# Fitting a nanobody to a winged helix-turn-helix regulator

How can a binder cover greasy side chains while accommodating the charges and backbone groups among them? This site on a winged helix-turn-helix transcriptional regulator poses that problem: its helices and loops mix leucine, methionine and phenylalanine with arginine, lysine and glutamate.

Target sequence: MDTMQKLSQERVEFAANMFKLLGHPLRLRIVELLDLQGEMTVTEIQTAVEEPQSTVSIYLNRMKTVGLLTSRREGNQSFYTLAEPKLRTLLDCLRGCPLDE

Starting nanobody: QVQLVESGGGLVQAGGSLRLSCAASGISSSNFVTAWYRQDPGKQRALVARILLFNRIIYDDSVKGRFTISRDNAKNTVHLQMNSLKPEDTAVYYCNAIDLEDFDEYWGQGTQVTVSS

Residues are numbered sequentially along each chain, without an antibody numbering scheme. All structures and binding outcomes here come from computer models, not measurements. Each candidate carries mutations in the nanobody and is compared with the parent, the best design so far.

## 1. L100Y + E101D

In CDR3, binder L100 rests against target L21 and V66, and both L100 and E101 hydrogen-bond to target R27 through their backbones. What do an aromatic ring and a shorter acid do?

Prediction: Binding is predicted to be weaker, so the starting design stays. Y100 touches target N17 and L21 but not V66, and both backbone bonds survive. Lost nonpolar contact may matter, though the two mutations cannot be separated.

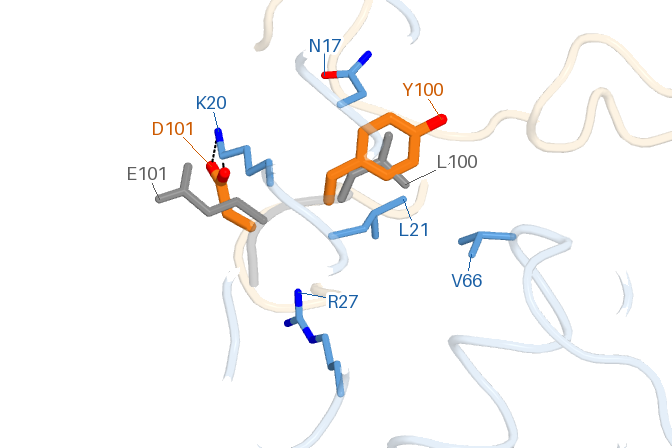
L100Y + E101D near target L21, R27 and V66, with old side chains gray, new ones orange and target residues blue. These views use one predicted model apiece and draw its polar contacts as dashes; only those that persist from model to model count as bonds in the text.

## 2. N31G + L53W + F54G

Binder N31 hydrogen-bonds to target K20. In CDR2, L53 contacts target L21, V66 and L68, while F54 covers target F14, M18 and E84. Can one tryptophan replace what two glycines give up?

Prediction: Predicted affinity increases, and this becomes the parent. W53 spans target F14, N17, M18, L21, G67, L68, E84 and L87, keeps the backbone-to-backbone bond with V66 and hydrogen-bonds to the G67 backbone. The glycines only graze the target. Plausibly, removing F54 lets one broad ring fill this largely nonpolar patch.

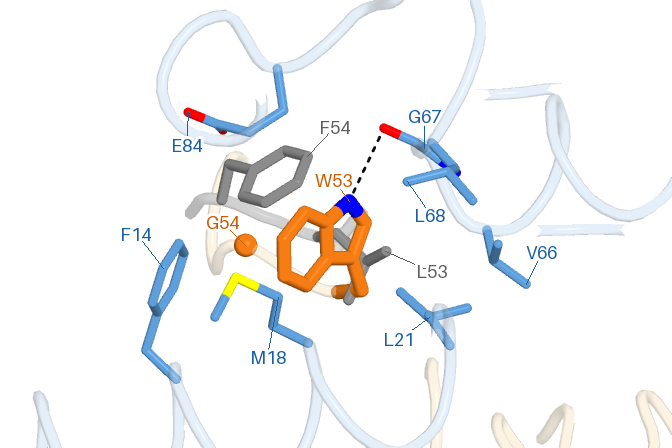
L53W + F54G beside target F14, M18, L21 and L68.

## 3. V33S + L100Y

Binder V33 leans on target V66, and L100 now touches target N17, L21 and V66. How does tyrosine fare alongside a small, polar CDR1 residue?

Prediction: This candidate is predicted to bind more tightly, and both mutations carry forward. S33 still meets target V66, while Y100 keeps leucine's contacts and adds target K20. Binder E101 also reaches K20, and W53 shifts its hydrogen bond from target G67 to the F14 backbone. Unlike in candidate 1, tyrosine retains V66, suggesting that its value depends on its neighbors.

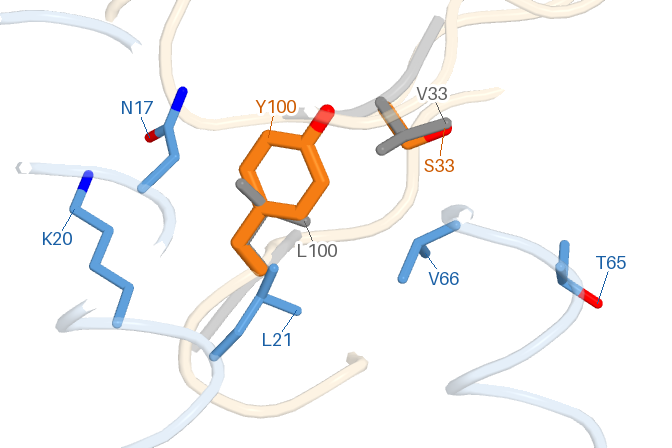
V33S + L100Y near target N17, K20, L21 and V66.

## 4. S29L + L52I + D102T

Binder S29 has no lasting target contact, L52 lies against target V66 and G67, and D102 only brushes target R27. Do these modest changes matter?

Prediction: Predicted binding is stronger, making this the new parent. The mutated positions keep essentially the same contacts, while binder F103 regains a contact with target V66 lost in candidate 3. The contacts do not reveal which mutation helps.

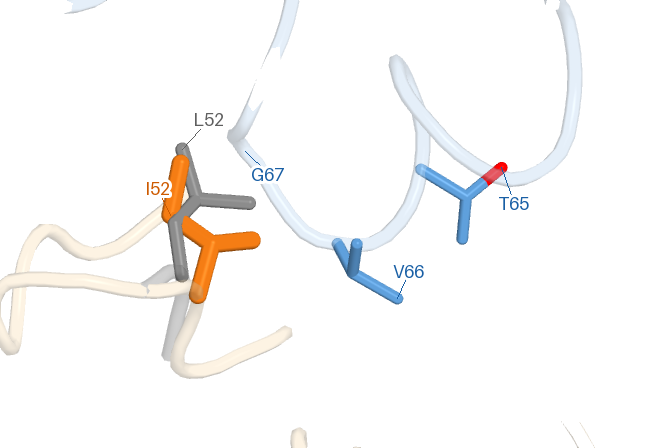
L52I beside target T65, V66 and G67.

## 5. I52T + W53R + E105W

Binder I52 contacts target V66 and G67, W53 fills the patch around target M18, and E105 forms a salt bridge with target R62. Can polar and nonpolar roles be swapped?

Prediction: Predicted affinity decreases sharply, and the parent stays. The model finds no reliable binding arrangement, so new contacts are unknown. Arginine probably suits the greasy patch poorly, and tryptophan cannot form the salt bridge.

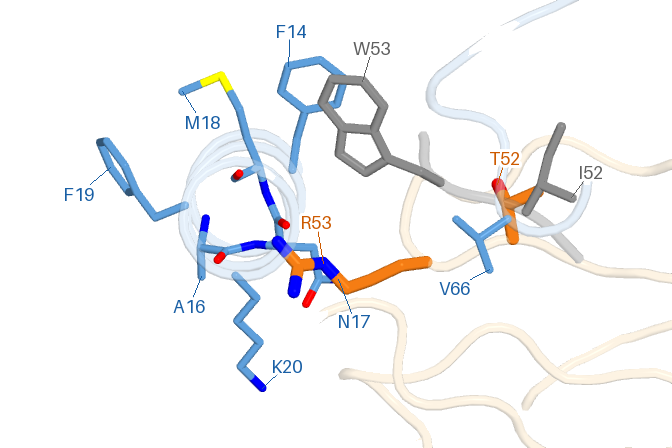
I52T + W53R, overlaid on the parent's pose, near target F14, M18 and V66.

## 6. G54V + Y100E + F103Y

Binder G54 grazes target F14, and Y100 covers target N17, K20, L21 and V66. F103 nestles among target L21, R27, R62, M63 and V66. What follows from a bulkier CDR2 and a more polar CDR3?

Prediction: These mutations are predicted to diminish binding greatly and are dropped. No trustworthy complex emerges. Valine may crowd the loop, or the new charge and hydroxyl may be costly to bury.

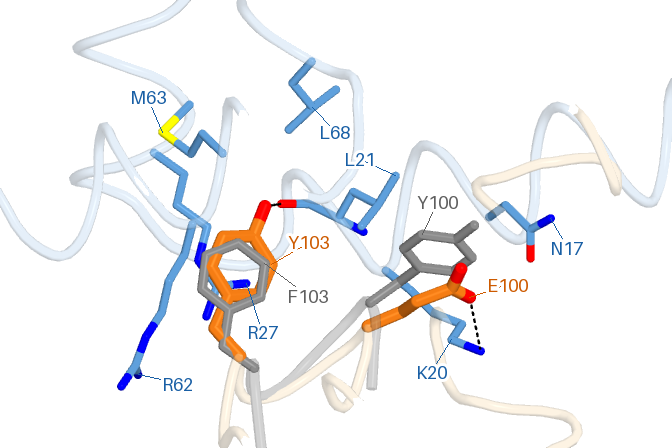
Y100E + F103Y near target K20, L21, R27 and M63.

## 7. S30V + I52W + E101Y

The backbones of binder S30 and E101 bond to target N17 and R27, respectively. E101 also touches target K20, and I52 meets target V66 and G67. Is there room for larger side chains?

Prediction: Predicted binding is far weaker; the parent stands. V30 adds contact with target E13, W52 bonds to the target T65 backbone, and Y101 keeps glutamate's contacts. However, binder W53 loses its bonds to target F14 and V66, and binder F103 leaves target L21. Added bulk may unseat these aromatic residues.

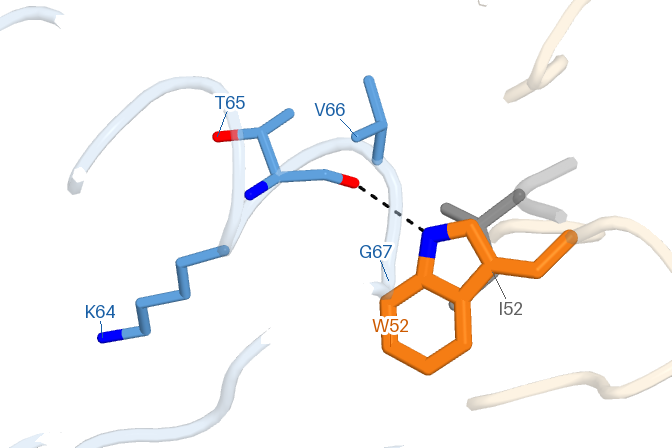
I52W beside target K64, T65, V66 and G67.

## 8. F103E + E105D

Binder F103 touches target R27 and R62 as well as nonpolar L21, M63 and V66, while E105 pairs with target R62. Do the arginines favor another acid and a shortened one?

Prediction: The candidate is predicted to bind much more weakly and is set aside. E103 forms salt bridges with both arginines but abandons the nonpolar residues. D105 makes no stable contact, and binder Y100 loses its bond to target R27. Exposed charge pairs, which compete with water, apparently cannot repay these losses.

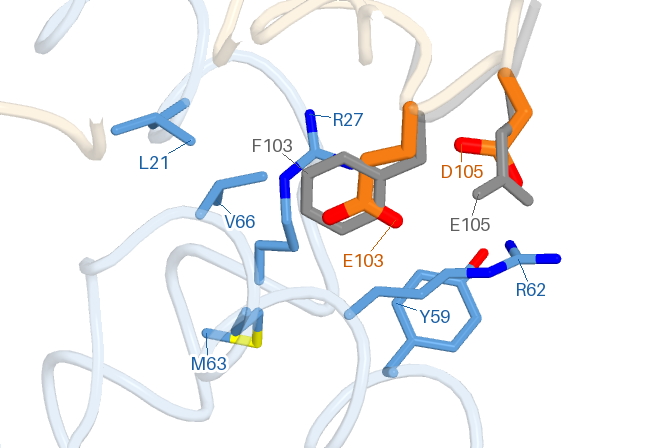
F103E + E105D near target L21, R27, R62 and M63.

## 9. Y100Q + E101Y + F103M

Binder Y100 and F103 flank target L21 and V66, with E101 touching target K20. Can flexible chains replace the rings if tyrosine appears between them?

Prediction: Predicted affinity decreases steeply, leaving the parent in place. Q100 touches only target L21, Y101 loses target K20, and M103 retains only target R27 and R62. Hydrogen bonds from binder S30, R56 and position 100 also disappear. The flexible chains seem to cover the nonpolar surface less well.

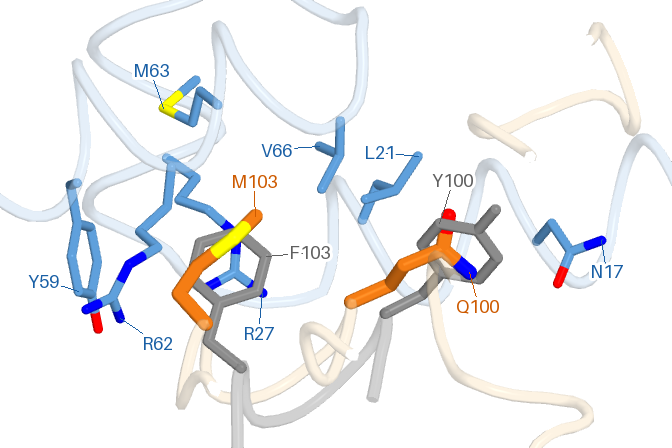
Y100Q + F103M near target L21, R27, M63 and V66.

## 10. S33V + W53I + Y100L

Binder S33 touches target V66, W53 stretches from target F14 to L87, and Y100 reaches target K20. Are branched hydrocarbons enough?

Prediction: Predicted binding is weaker, so the parent is kept. V33 still meets target V66, but I53 misses target F14, N17, M18 and L87, and L100 misses K20. A salt bridge between binder framework R71 and target E13 also goes. Reach and shape probably matter beyond greasiness alone.

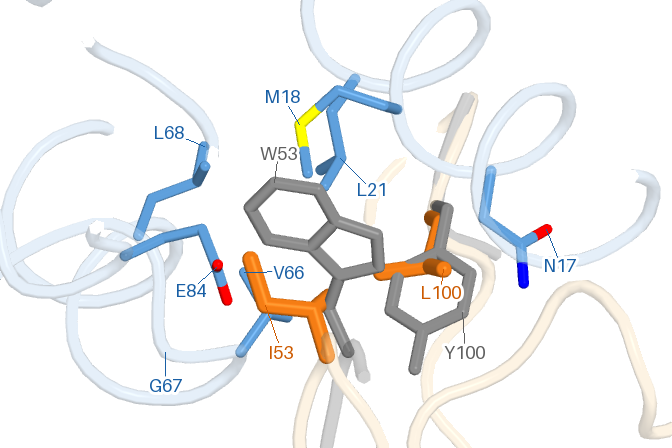
W53I + Y100L near target M18, L21, V66 and L68.

## 11. W53I + Y100L + F103L

Binder W53, Y100 and F103 all converge on target L21, with F103 extending to target M63 and V66. What if all three become aliphatic?

Prediction: This set is predicted to diminish binding severely and is discarded. I53 loses target L68, E84 and L87, L100 loses target K20, and L103 holds only target R27 and R62. The larger drop than in candidate 10 points toward F103, although position 33 also differs.

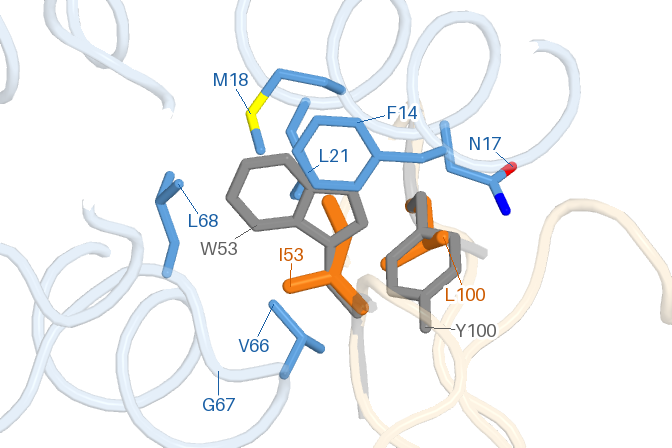
W53I + Y100L beside target F14, M18, L21 and V66.

## 12. S30L + W53Y + R56W

Binder S30 bonds to target N17, W53 occupies the patch around target M18, and R56 bonds to the target G67 backbone. Can two aromatics share the patch?

Prediction: Predicted affinity decreases greatly; the parent remains. The nanobody shifts, with Y53 moving to target E10 and F14 and W56 taking over target M18, L68, E84 and L87. L30 touches target E13. Position 53 loses target L21 and its backbone bond to V66, which may outweigh the new contacts.

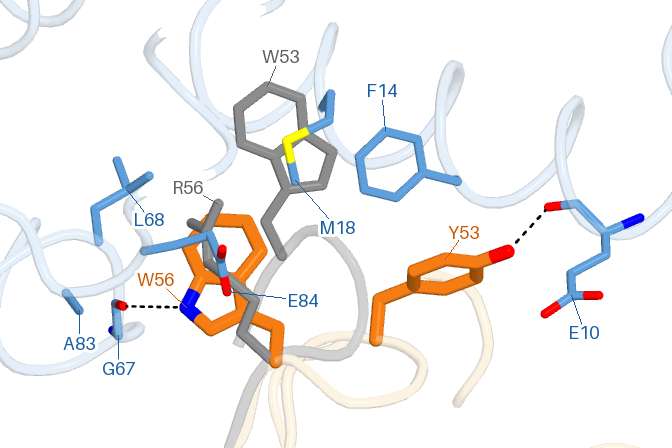
W53Y + R56W near target E10, F14, M18 and L68, with the parent overlaid on the candidate's pose.

## 13. S33R + E105V

Binder S33 sits against target V66, and E105 pairs with target R62. What happens when one position gains a charge and the other loses one?

Prediction: The candidate is predicted to bind more weakly and is not kept. R33 contacts target T65 and V66 without forming a salt bridge, V105 hardly reaches R62, and binder Y100 loses target K20. The missing charge pair is a plausible cause.

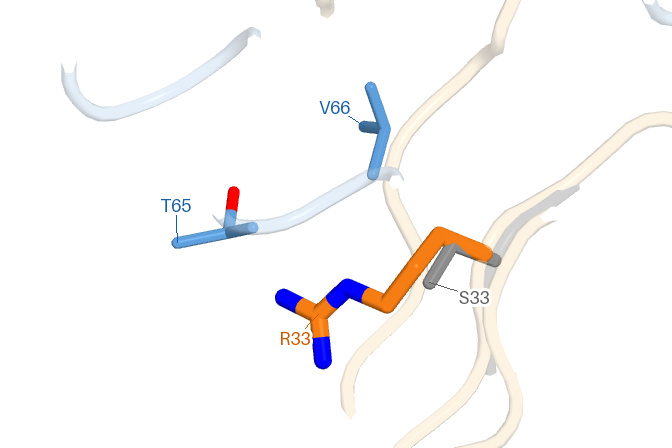
S33R beside target T65 and V66.

## 14. S33F + I52R + G54R

Binder S33 and I52 border target V66, and G54 skims target F14. Can these positions accept long or bulky side chains?

Prediction: Predicted binding is much weaker, and the parent is unchanged. The model cannot place the nanobody with confidence. Crowding around target V66 and extra positive charge beside binder W53 are possible explanations.

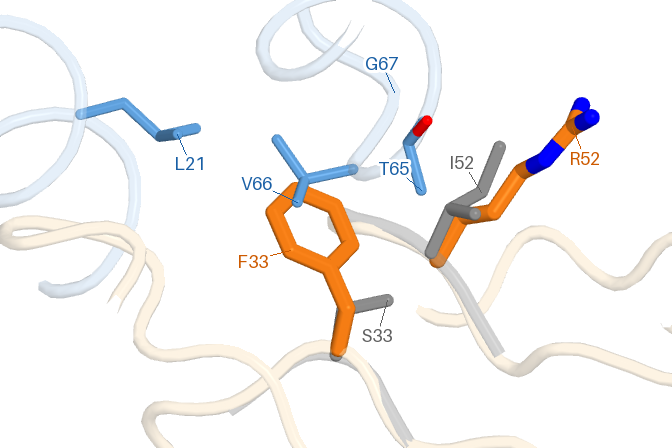
S33F + I52R, overlaid on the parent's pose, near target T65, V66 and G67.

## 15. I52K + I98D

Binder I52 and I98 both press on target V66, with I52 also meeting target G67. Can charged residues serve here?

Prediction: Predicted affinity decreases, so neither mutation is retained. Both residues still touch V66; K52 bonds to the target K64 backbone, and D98 forms a salt bridge with target R62. Yet binder Y100 loses target K20 and binder F103 loses target L21, suggesting that the polar gains cost aromatic packing.

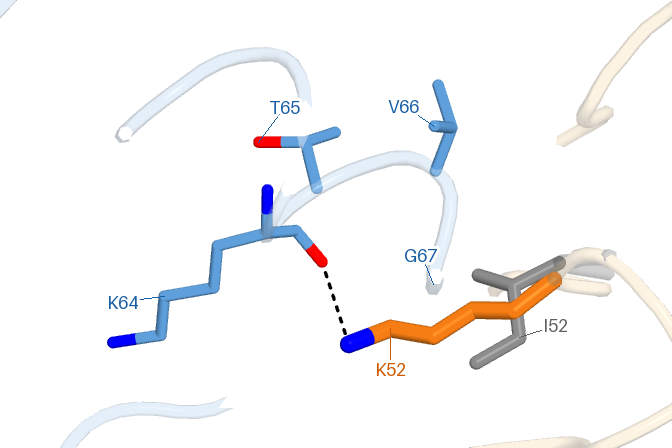
I52K beside target K64, T65, V66 and G67.

## 16. S30D + R50Q + G54K

Binder S30 bonds through its backbone to target N17, R50 rests on target T65, and G54 lightly touches target F14. Does rearranging the surrounding charges help?

Prediction: These changes are predicted to diminish binding, and the parent holds. D30 keeps its backbone bond, Q50 bonds to the T65 backbone, and K54 packs against F14 and pairs with target E84. Meanwhile, binder R56, Y100 and F103 lose target G67, K20 and L21, respectively. Peripheral gains again seem to disturb the center.

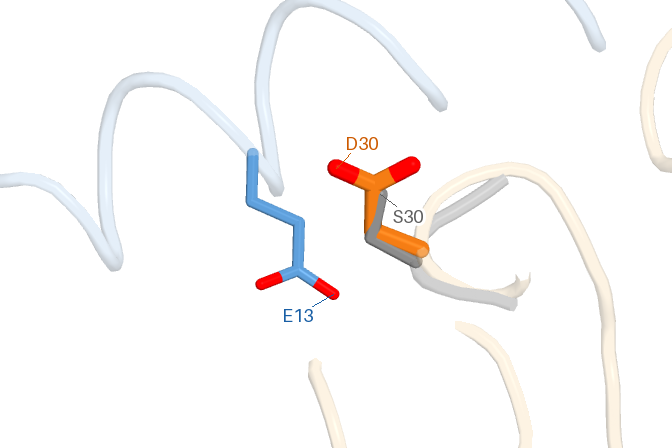
S30D near target E13.

## 17. I52V + I98G + F103G

Binder I52, I98 and F103 surround target V66, and F103 also contacts target L21, R27, R62 and M63. How much side chain can be trimmed?

Prediction: The candidate is predicted to bind far more weakly and is dropped. No dependable pose is found. The glycines probably leave nonpolar surface uncovered and loosen CDR3.

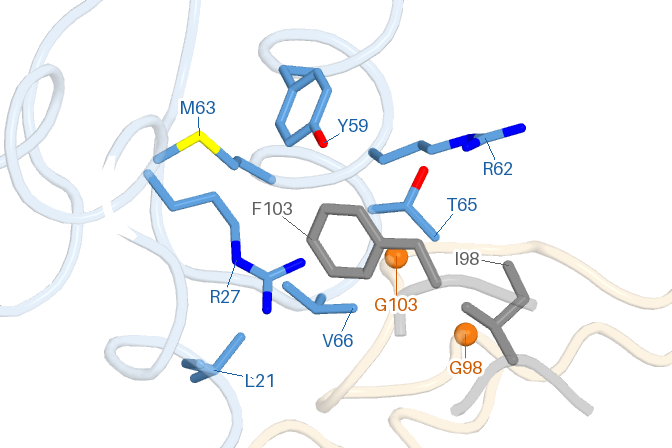
I98G + F103G near target L21, R62, M63 and V66.

## What this target wants

Candidate 4 is the best overall, carrying S29L + N31G + V33S + L52I + L53W + F54G + L100Y + D102T. It is predicted to bind far more tightly than the starting nanobody, with a confidently modeled interface.

Final sequence: QVQLVESGGGLVQAGGSLRLSCAASGISLSGFSTAWYRQDPGKQRALVARIIWGNRIIYDDSVKGRFTISRDNAKNTVHLQMNSLKPEDTAVYYCNAIDYETFDEYWGQGTQVTVSS

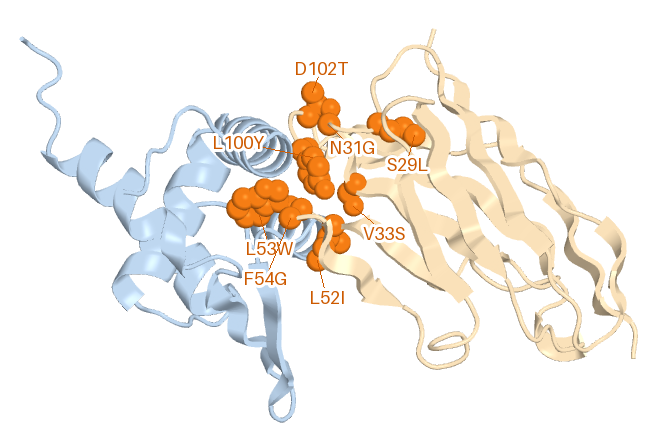
The final complex, with the target pale blue, the binder pale orange and side chains that differ from the start as orange spheres.

Because mutations come in groups, individual preferences are inferences. The predictions favor three aromatic binder residues around target L21: W53 across the F14, M18, L68 and L87 patch, Y100 reaching K20 and V66, and F103 meeting M63 between the arginines.

Around them, the models favor glycine at binder 54, a small residue at 33, and isoleucines at 52 and 98 against target V66. The best design also keeps backbone hydrogen bonds from binder 30, 53, 100, 101 and 103, and salt bridges from binder E105 to target R62 and binder R71 to target E13.

The predictions disfavor shrinking or charging the aromatic positions, crowding target V66, and adding polar contacts at the expense of the central packing.